Scientist: The starting design is an antibody Fv against a helix-turn-helix protein from Microbacterium.

The target sequence is: MATEVETRDEIEWLSPQQVADMLPGGVTVGKLERWRRLGGGPIFHKFGKTVAYLRSEVIDYIRQTACRSTSEAWTRARRSR

The starting Fv is: VH: QVQLVESGGVVVQPGGSLRLSCAASGFTFSDYLMHWVRQAPGKGLEWVSLITWDSSEIHYSDSVKGRFTISRDNSKNSLYLQMNSLRTEDTALYYCAKGTPQYANPGYMDAWGQGTLVTVSS VL: QSVLTQPPSASGTPGQRVTISCSGSSANLGIFNVNWYQHLPGTAPKLLIYSNSYRPSGVPDRFSGSKSGTSASLAISGLQSEDEADYYCAALEDNGNWVFGGGTKLTVL

Here is the predicted structure of the unmutated complex.
């Protein structure tokens, strides 16, 4: 029997790889790990040893950091790699 | 509960050396990246150095690189700053600050000591 | 000069809204979040805003932050005399260093 999952206020957990895929080219899981060590990148959370990111907090980071006028260029650059 | 107590600030001559200490309590010191930050008289805050929990990564501001050495002793819950070739521009109140934890939520400098005053004058 | 540029001073009267700007570069604010610190003379600095816009427990909601590209802003609404202090933005740089802005002295008239 499937358990109904309650979703509220954009509660969606992302892995470091999923976050790296959302960011402009050149951001790897390794780079995200270094940012977590130094404290400058997107907000992250720990569940035991597992690192997870809240999607809403990653979107806030993207909106406040990325230049919107270059968002299409970033998408094409990632696909051409 | 979290306490950081700096010590060792004194009056020294230009060209001299001095070692600052910071005693930590109220948290698991060995989980945290630690910082030194200073404020010269009449000036703003200047970041000086950081050291990760395991001492594997260390960074210095350009103003102190080559003259200052940050270190830590996790068994004593202590952070240190060895200052060599001191200049009058190094006169400042020196703070230690608790930074990013190794395996917890995102860190920031959320706890600071009251500072220890270093005066470099002839 | 400071890597992060702030106006050296700002002022307002009680009840007003004041904003303090912080301008950086692609090597810092263009990649990394901004934090804001309040520094009352004779005390240790206090974290006001982390990760651009989030408030730690105990900081009133009249303090708010935002960032767009390489520019950030701290806003204080409902200004009170106790808000008279120095305010600093801070961020990580891509070389692994942290940097502070030059600071803004806020006077409550």
């Amino acid at each position: 029997m499937a358990t109904e999952v309650e979703t509220r206020d954009e509660i969606e957990w992302l892995s470091p790889q999923q976050v790296a895929d959302m960011l402009p080219g050149g951001v790897t899981v390794g780079k995200l790990e270094r940012w977590r060590r130094l404290g400058g990148g997107p907000i992250f959370h720990k569940f035991g040893k597992t690192v997870a990111y809240l999607r809403s907090e990653v979107i806030d980071y993207i909106r406040q950091t990325a230049c919107r006028s270059t968002s299409e260029a970033w998408t094409r650059a990632r696909r051409s790699r | 509960q979290v306490q950081l107590v700096e010590s060792g600030g004194v009056v020294v001559q230009p060209g001299g050396s001095l070692r600052l200490s910071c005693a930590a309590s109220g948290f698991t010191f060995s989980d945290y990246l630690m910082h030194w930050v200073r404020q010269a008289p009449g000036k703003g805050l200047e970041w000086v150095s950081l050291i990760t929990w395991d001492s594997s990564e260390i960074h210095y501001s350009d103003s102190v690189k080559g003259r200052f050495t940050i270190s830590r002793d996790n068994s004593k819950n202590s952070l240190y700053l060895q200052m060599n070739s001191l200049r009058t521009e190094d006169t400042a109140l020196y703070y230690c600050a608790k930074g990013t934890p190794q395996y917890a939520n995102p860190g920031y400098m959320d706890a600071w000591g009251q500072g220890t005053l270093v005066t470099v004058s002839s | 000069q400071s890597v992060l540029t702030q106006p050296p001073s700002a002022s307002g009267t009680p009840g007003q809204r004041v904003t303090i700007s912080c301008s950086g570069s692609s090597a810092n604010l263009g990649i990394f979040n901004v934090n804001w610190y309040q520094h009352l003379p004779g005390t240790a600095p206090k974290l006001l805003i982390y990760s651009n816009s989030y408030r730690p427990s105990g900081v009133p909601d009249r303090f708010s932050g935002s960032k767009s590209g390489t520019s950030a802003s701290l806003a204080i609404s409902g200004l009170q005399s106790e808000d008279e202090a120095d305010y600093y933005c801070a961020a990580l740089e891509d070389n692994g260093n942290w940097v502070f802005g030059g600071g803004t002295k806020l006077t409550v008239l």

Numbering runs sequentially along each chain. How does the antibody sit?

Colleague: Every structure and outcome here is a computed prediction, and nothing is measured. The Fv covers the end of a target helix, Arg34 to Leu38, and the following loop, Gly39 to Phe44. Heavy-chain Glu57 forms salt bridges with target Arg34 and Arg37, while heavy-chain Leu33 and Leu50 and light-chain Leu92 surround target Leu38. Light-chain Asn33 and Trp98 hydrogen-bond to the target backbone, and the light chain also reaches target Trp35, Ile43 and Gln64. This design is our first template.

Scientist: What does light-chain Leu29Val do?

Colleague: The modelled interaction gets weaker. This CDR-L1 leucine only grazes target Thr65, and valine makes no lasting contact, although light-chain Lys67 now rests against Thr65. The leucine may matter more for supporting its own loop.

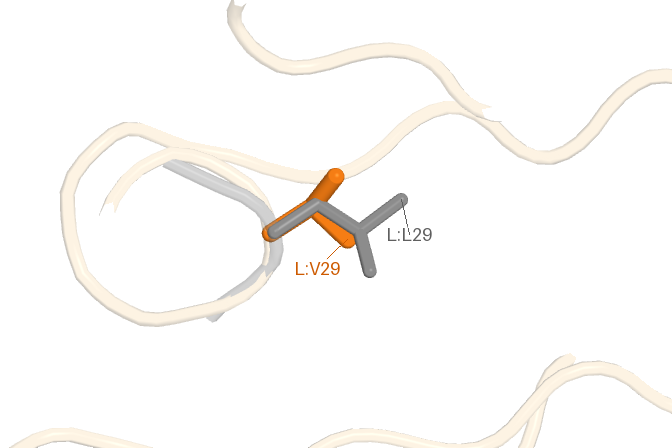
Light-chain Leu29Val, with the old side chain gray and the new one orange; target residues, blue in these close-ups, are too distant to appear. Throughout, dashed lines are the polar contacts of just the one model drawn; the text follows the consensus of the predictions, so the two can differ.

Scientist: And heavy-chain Asp54Ser with light-chain Gly30Ala/Tyr50Glu?

Colleague: That is a large predicted loss, and the mutant cannot be placed reliably. In the template, Asp54 brushes target Arg37, Gly30 brushes target Thr65, and framework Tyr50 has no regular partner. Removing an acid near an arginine could hurt, but the substitutions cannot be separated.

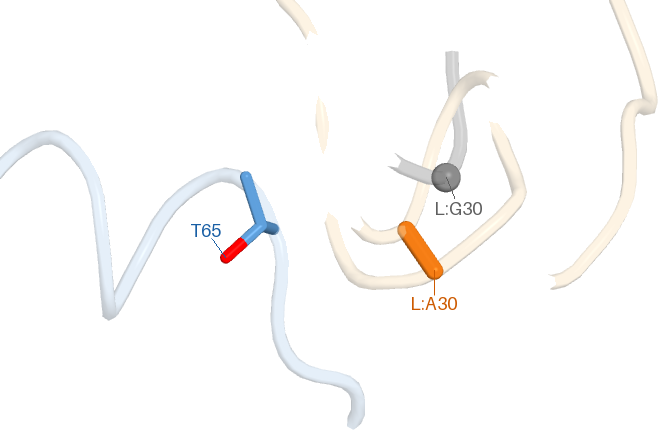
Light-chain Gly30Ala with target Thr65.

Scientist: How about heavy-chain Tyr103Arg with light-chain Phe32Ile/Ser51Arg?

Colleague: This mutant is inferior by the score. Tyr103 lies against target Lys46, whereas arginine, a like charge, finds no partner. Phe32 covers target Trp35 and Gly40, but isoleucine only skims target Tyr61 and Thr65. Arg51 keeps the contact with target Ile43 and bonds to the Gly41 backbone. New contacts elsewhere, including a salt bridge from light-chain Asp94 to target Lys31, apparently fail to compensate, and light-chain Asn33 loses its backbone bond to target Gly40.

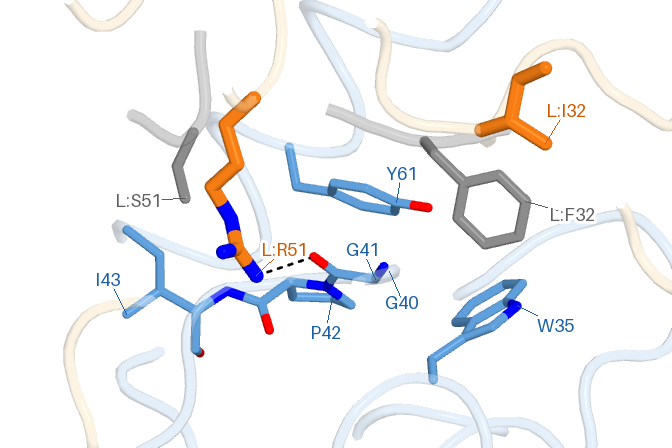
Light-chain Ser51Arg and Phe32Ile with target Trp35, Gly40 to Ile43, and Tyr61.

Scientist: What happens with heavy-chain Leu33Val?

Colleague: It is expected to be a weaker binder. The CDR-H1 leucine sits against target Leu38, while valine just brushes target Arg37. Lost hydrophobic contact may contribute, as may valine's branching close to the backbone.

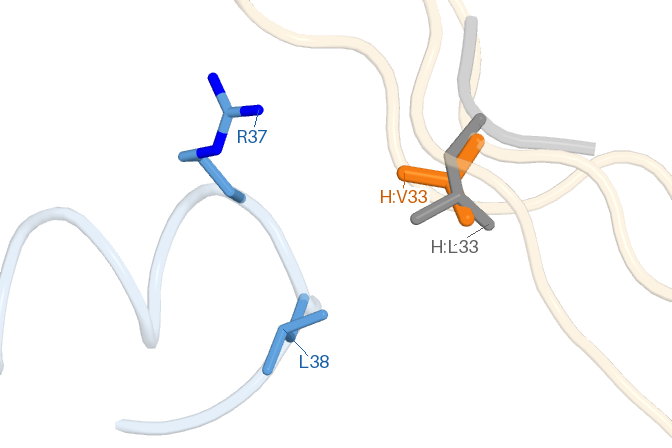
Heavy-chain Leu33Val with target Arg37 and Leu38.

Scientist: And heavy-chain Asp110Asn?

Colleague: The prediction is essentially unchanged. Neither residue at this CDR-H3 position engages the target, so the charge seems unimportant here. The template is still the starting design.

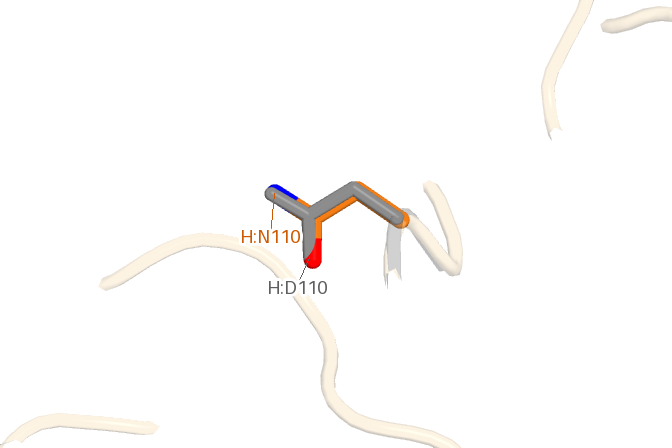
Heavy-chain Asp110Asn, with the old binder laid onto the new pose and no target residue near enough to draw.

Scientist: What about heavy-chain Thr52Glu?

Colleague: It is predicted to destabilize the complex. The CDR-H2 threonine lightly touches target Arg37, so an acid might seem attractive, but the mutant has no dependable placement. Perhaps the longer, charged side chain does not fit this spot.

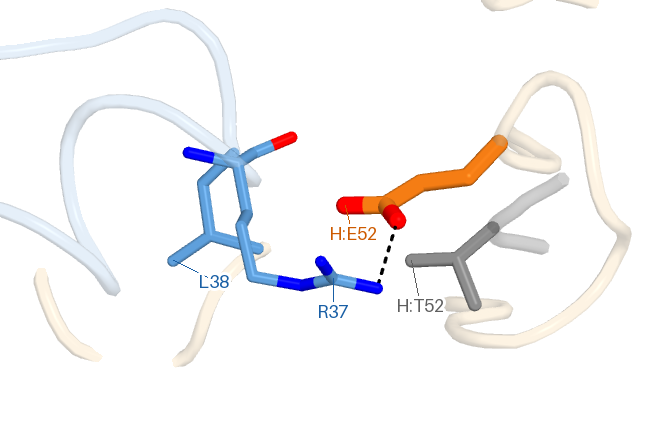
Heavy-chain Thr52Glu with target Arg37 and Leu38.

Scientist: And light-chain Ile31Tyr?

Colleague: The result is a predicted loss. Ile31 nestles against target Trp35, and its backbone hydrogen-bonds to target Tyr61. With tyrosine the pose is uncertain, so crowding by the ring is only a possible explanation.

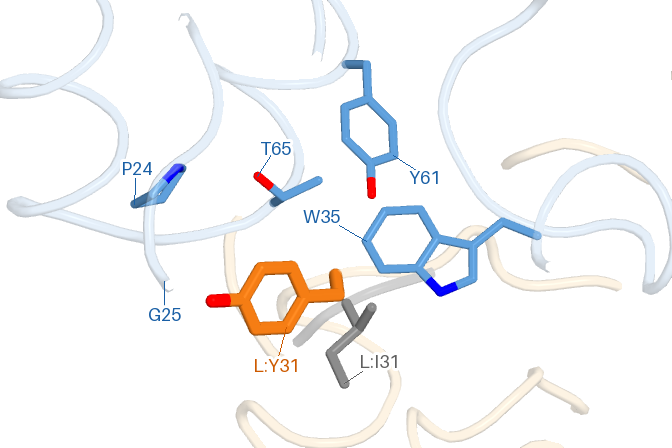
Light-chain Ile31Tyr with target Pro24, Gly25, Trp35, Tyr61 and Thr65.

Scientist: How does heavy-chain Leu33Ala/Gln102Asn/Tyr103Glu fare?

Colleague: The modelled interaction gets stronger, and this mutant becomes the template. The contacts do not explain why. Ala33 gives up target Leu38 and only grazes Arg37. In CDR-H3, Asn102 loses glutamine's faint touch on target Lys46, Glu103 merely skims target Phe44 and Lys46, and Pro106 leaves Phe44. An acid near Lys46 may help electrostatically, but no single substitution can take the credit. Evidently, losing the Leu33 contact can be tolerated in this combination.

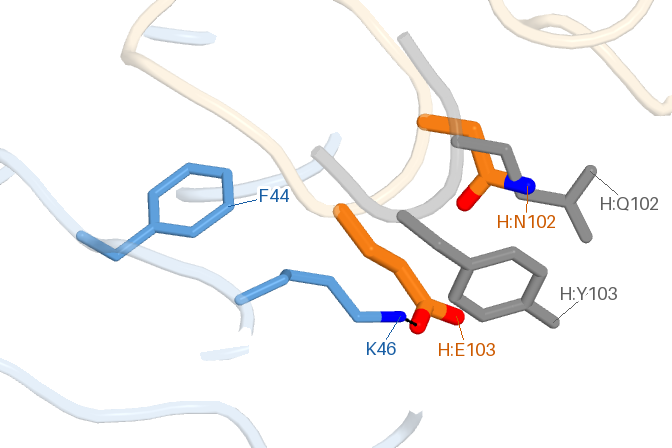
Heavy-chain Tyr103Glu and Gln102Asn with target Phe44 and Lys46.

Scientist: What of heavy-chain Ser56Gln with light-chain Ser51Phe/Asp94Gln?

Colleague: That mutant is far inferior by the score. Gln56 loses serine's hydrogen bond to target Arg37. Phe51 still meets target Ile43, and light-chain position 94 has no partner before or after. Light-chain Asn33 and Leu92 both lose hold of target Gly40, possibly because the added ring disturbs the fit along that loop.

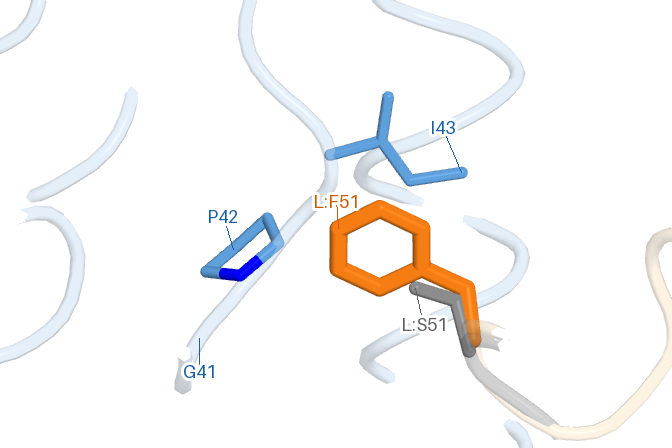
Light-chain Ser51Phe with target Gly41, Pro42 and Ile43.

Scientist: And heavy-chain Thr100Phe?

Colleague: It gives a predicted gain and is carried into the template. The CDR-H3 threonine rests on target Gly39, while phenylalanine only brushes Leu38 and Gly39, and light-chain Lys67 loses its bond to the target Gln64 backbone. The contacts offer no clear reason, though the ring might help brace CDR-H3.

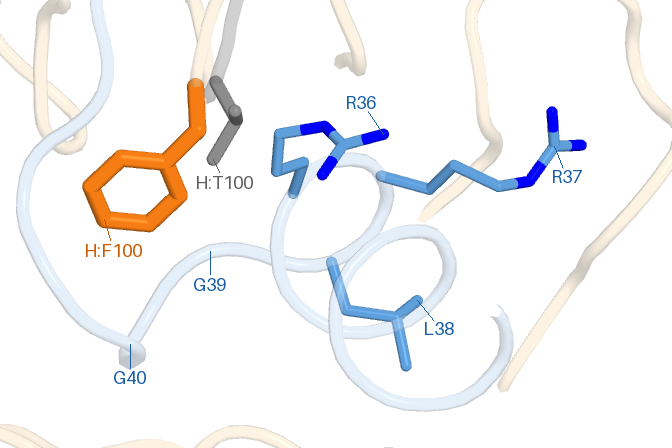
Heavy-chain Thr100Phe with target Arg36 to Gly40.

Scientist: What does light-chain Ser51Asp do?

Colleague: It is predicted to destabilize the complex severely, leaving no trustworthy pose. This CDR-L2 serine lies against target Ile43. A carboxylate beside that hydrophobic side chain would probably shed water without finding a compensating partner.

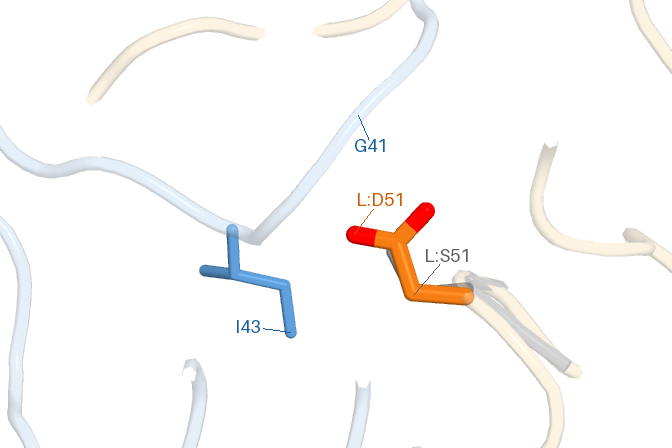
Light-chain Ser51Asp with target Gly41 and Ile43.

Scientist: And heavy-chain Trp53Asp?

Colleague: This one is expected to be a stronger binder, and it becomes the template. The CDR-H2 tryptophan leans on target Arg37, which aspartate only grazes, though its charge suits that basic patch. In CDR-H3, Asn102 now meets target Gly39 and pairs backbone to backbone with Phe44, and Glu103 settles against Phe44. Light-chain Tyr54 loses a hydrogen bond to target Asp60. Removing the bulky ring may let CDR-H3 seat more closely.

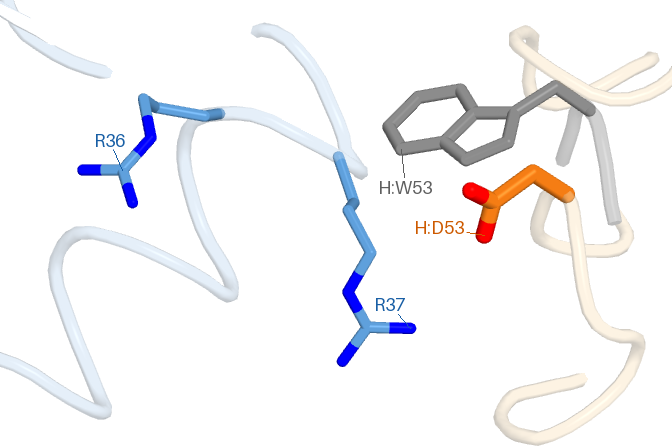
Heavy-chain Trp53Asp with target Arg36 and Arg37.

Scientist: How about heavy-chain Met109Ala with light-chain Ile31Thr/Asn33Ala?

Colleague: The modelled interaction gets much weaker. Heavy-chain position 109 is out of contact either way. Thr31 loses target Trp35 and Tyr61, and Ala33 lacks the amide that bonds to the target Gly41 backbone. The pose shifts, light-chain Asn52 and Gly69 lose their bonds to target Gln64, and heavy-chain Glu57 lies less closely against target Arg34.

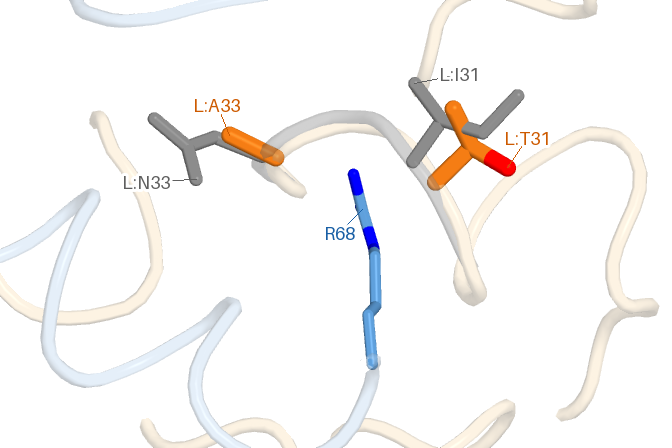
Light-chain Ile31Thr and Asn33Ala with target Arg68, the old binder laid onto the new pose.

Scientist: And heavy-chain Glu57Lys with light-chain Ser26Arg/Asn33Gly?

Colleague: A large loss is predicted, with no reliable placement. Lysine puts a positive charge where Glu57 pairs with target Arg34, and glycine removes the side chain that bonds to target Gly41. Ser26 has no lasting contact in the template. Either of the first two changes could be costly, but their shares are unknown.

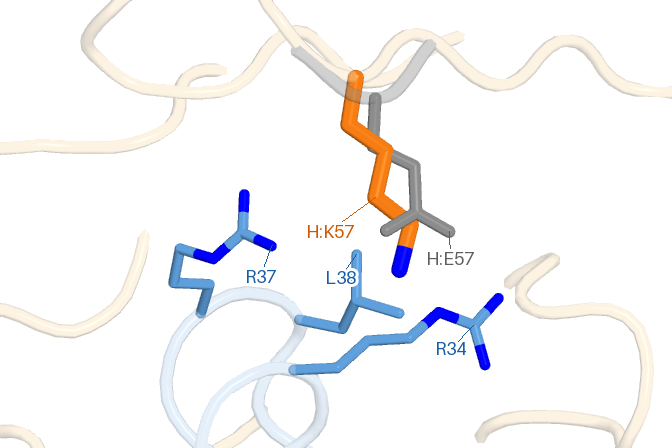
Heavy-chain Glu57Lys with target Arg34, Arg37 and Leu38, the mutant laid onto the earlier pose.

Scientist: What about heavy-chain Met109Ala alone?

Colleague: It is about level by the score, so the template stays. Neither residue engages the target, although light-chain Ser26 now reaches target Glu72, and light-chain Ile31 reaches Arg76 and Ala77. This suggests that the earlier predicted loss with Met109Ala came mainly from light-chain Ile31Thr/Asn33Ala.

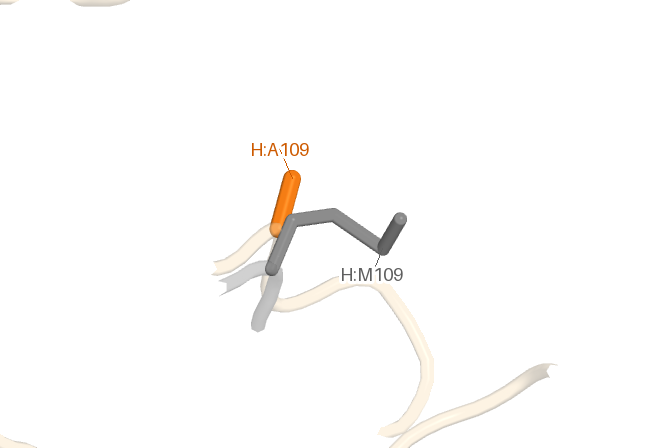
Heavy-chain Met109Ala, with no target residue near enough to draw.

Scientist: And light-chain Trp98His?

Colleague: It is expected to be a much weaker binder. Histidine preserves the CDR-L3 hydrogen bond to the target Leu38 backbone but no longer covers Gly39. Light-chain Tyr54 regains its bond to target Asp60, to little avail. Glycine leaves the backbone exposed, and tryptophan's broad ring probably suits that flat surface.

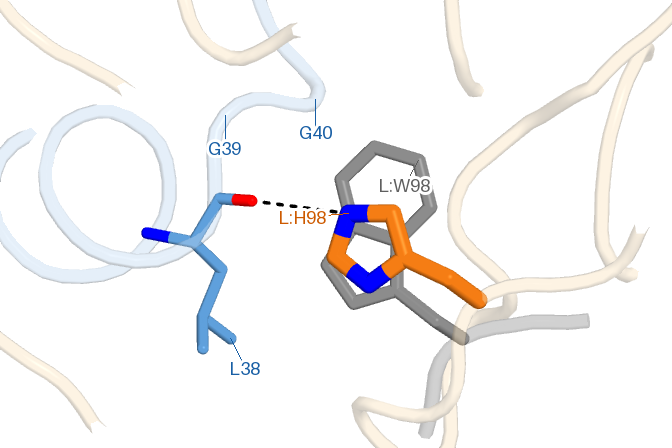
Light-chain Trp98His with target Leu38, Gly39 and Gly40.

Scientist: What happens with heavy-chain Ala104Gln and light-chain Leu29Gly/Ser51Ala?

Colleague: Together they are predicted to destabilize the complex greatly. Ala104 fits against target Ile43 and His45 and pairs with the Phe44 backbone, while glutamine keeps only His45. Heavy-chain Asn102 and Glu103 also lose their hold on Phe44. Light-chain position 29 stays out of contact, Ala51 retains target Ile43, and the light chain gains contacts with target Ile43, Tyr61 and Gln64. Glutamine may pry CDR-H3 away, although glycine could also loosen CDR-L1.

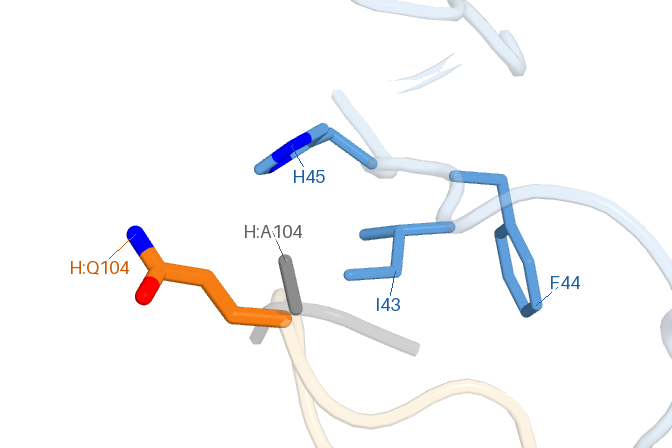
Heavy-chain Ala104Gln with target Ile43, Phe44 and His45.

Scientist: And heavy-chain Glu57Trp?

Colleague: The modelled interaction gets far weaker. Tryptophan lies against target Arg37 and Leu38 but gives up the salt bridge to Arg34, and heavy-chain Glu103 leaves target Lys46. Light-chain Tyr54 and Trp98 pick up target Asp60 and Gly40, respectively. As with lysine here, the missing negative charge is a likely cause.

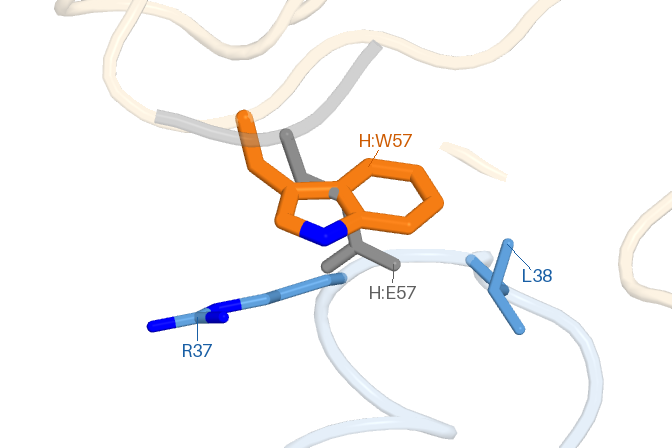
Heavy-chain Glu57Trp with target Arg37 and Leu38, the old binder laid onto the new pose.

Scientist: Which design comes out best overall?

Colleague: The template carrying heavy-chain Leu33Ala/Trp53Asp/Thr100Phe/Gln102Asn/Tyr103Glu, with the original light chain. It is far superior to the start by the score, though its predicted interface is only moderately confident.

Its sequence is: VH: QVQLVESGGVVVQPGGSLRLSCAASGFTFSDYAMHWVRQAPGKGLEWVSLITDDSSEIHYSDSVKGRFTISRDNSKNSLYLQMNSLRTEDTALYYCAKGFPNEANPGYMDAWGQGTLVTVSS VL: QSVLTQPPSASGTPGQRVTISCSGSSANLGIFNVNWYQHLPGTAPKLLIYSNSYRPSGVPDRFSGSKSGTSASLAISGLQSEDEADYYCAALEDNGNWVFGGGTKLTVL

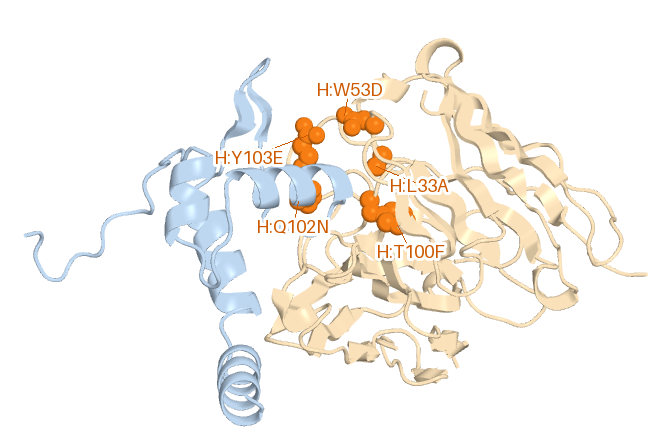
The whole final complex, with the target pale blue, the binder pale orange and the side chains that differ from the start as orange spheres.

Scientist: So what does this target want from a binder?

Colleague: The predictions favor acidic and small polar side chains facing the target's arginines. Heavy-chain Glu57 pairs with Arg34, Asp54 and Ser56 engage Arg37, and aspartate is preferred to tryptophan at heavy-chain 53.

Along the target's glycine-rich loop, they favor a close fit to the backbone. Heavy-chain Asn102 and the small Ala104 pair with Phe44, Glu103 lies against Phe44 and Lys46, and light-chain Asn33 bonds to Gly41. Phenylalanine at heavy-chain 100 also helps, for unclear reasons.

Hydrophobic cover comes from light-chain Trp98 over target Gly39, light-chain Ile31 and Phe32 against Trp35, and heavy-chain Leu50 and light-chain Leu92 around Leu38. Light-chain Asn52, Lys67 and Gly69 hold target Gln64.

The predictions argue against replacing heavy-chain Glu57, shrinking light-chain Trp98 or Leu29, or putting tyrosine at light-chain 31. Acids need the right place, since they fare badly at heavy-chain 52 and light-chain 51. Every mutant that replaces light-chain Ser51 is inferior by the score, although only aspartate is tested alone.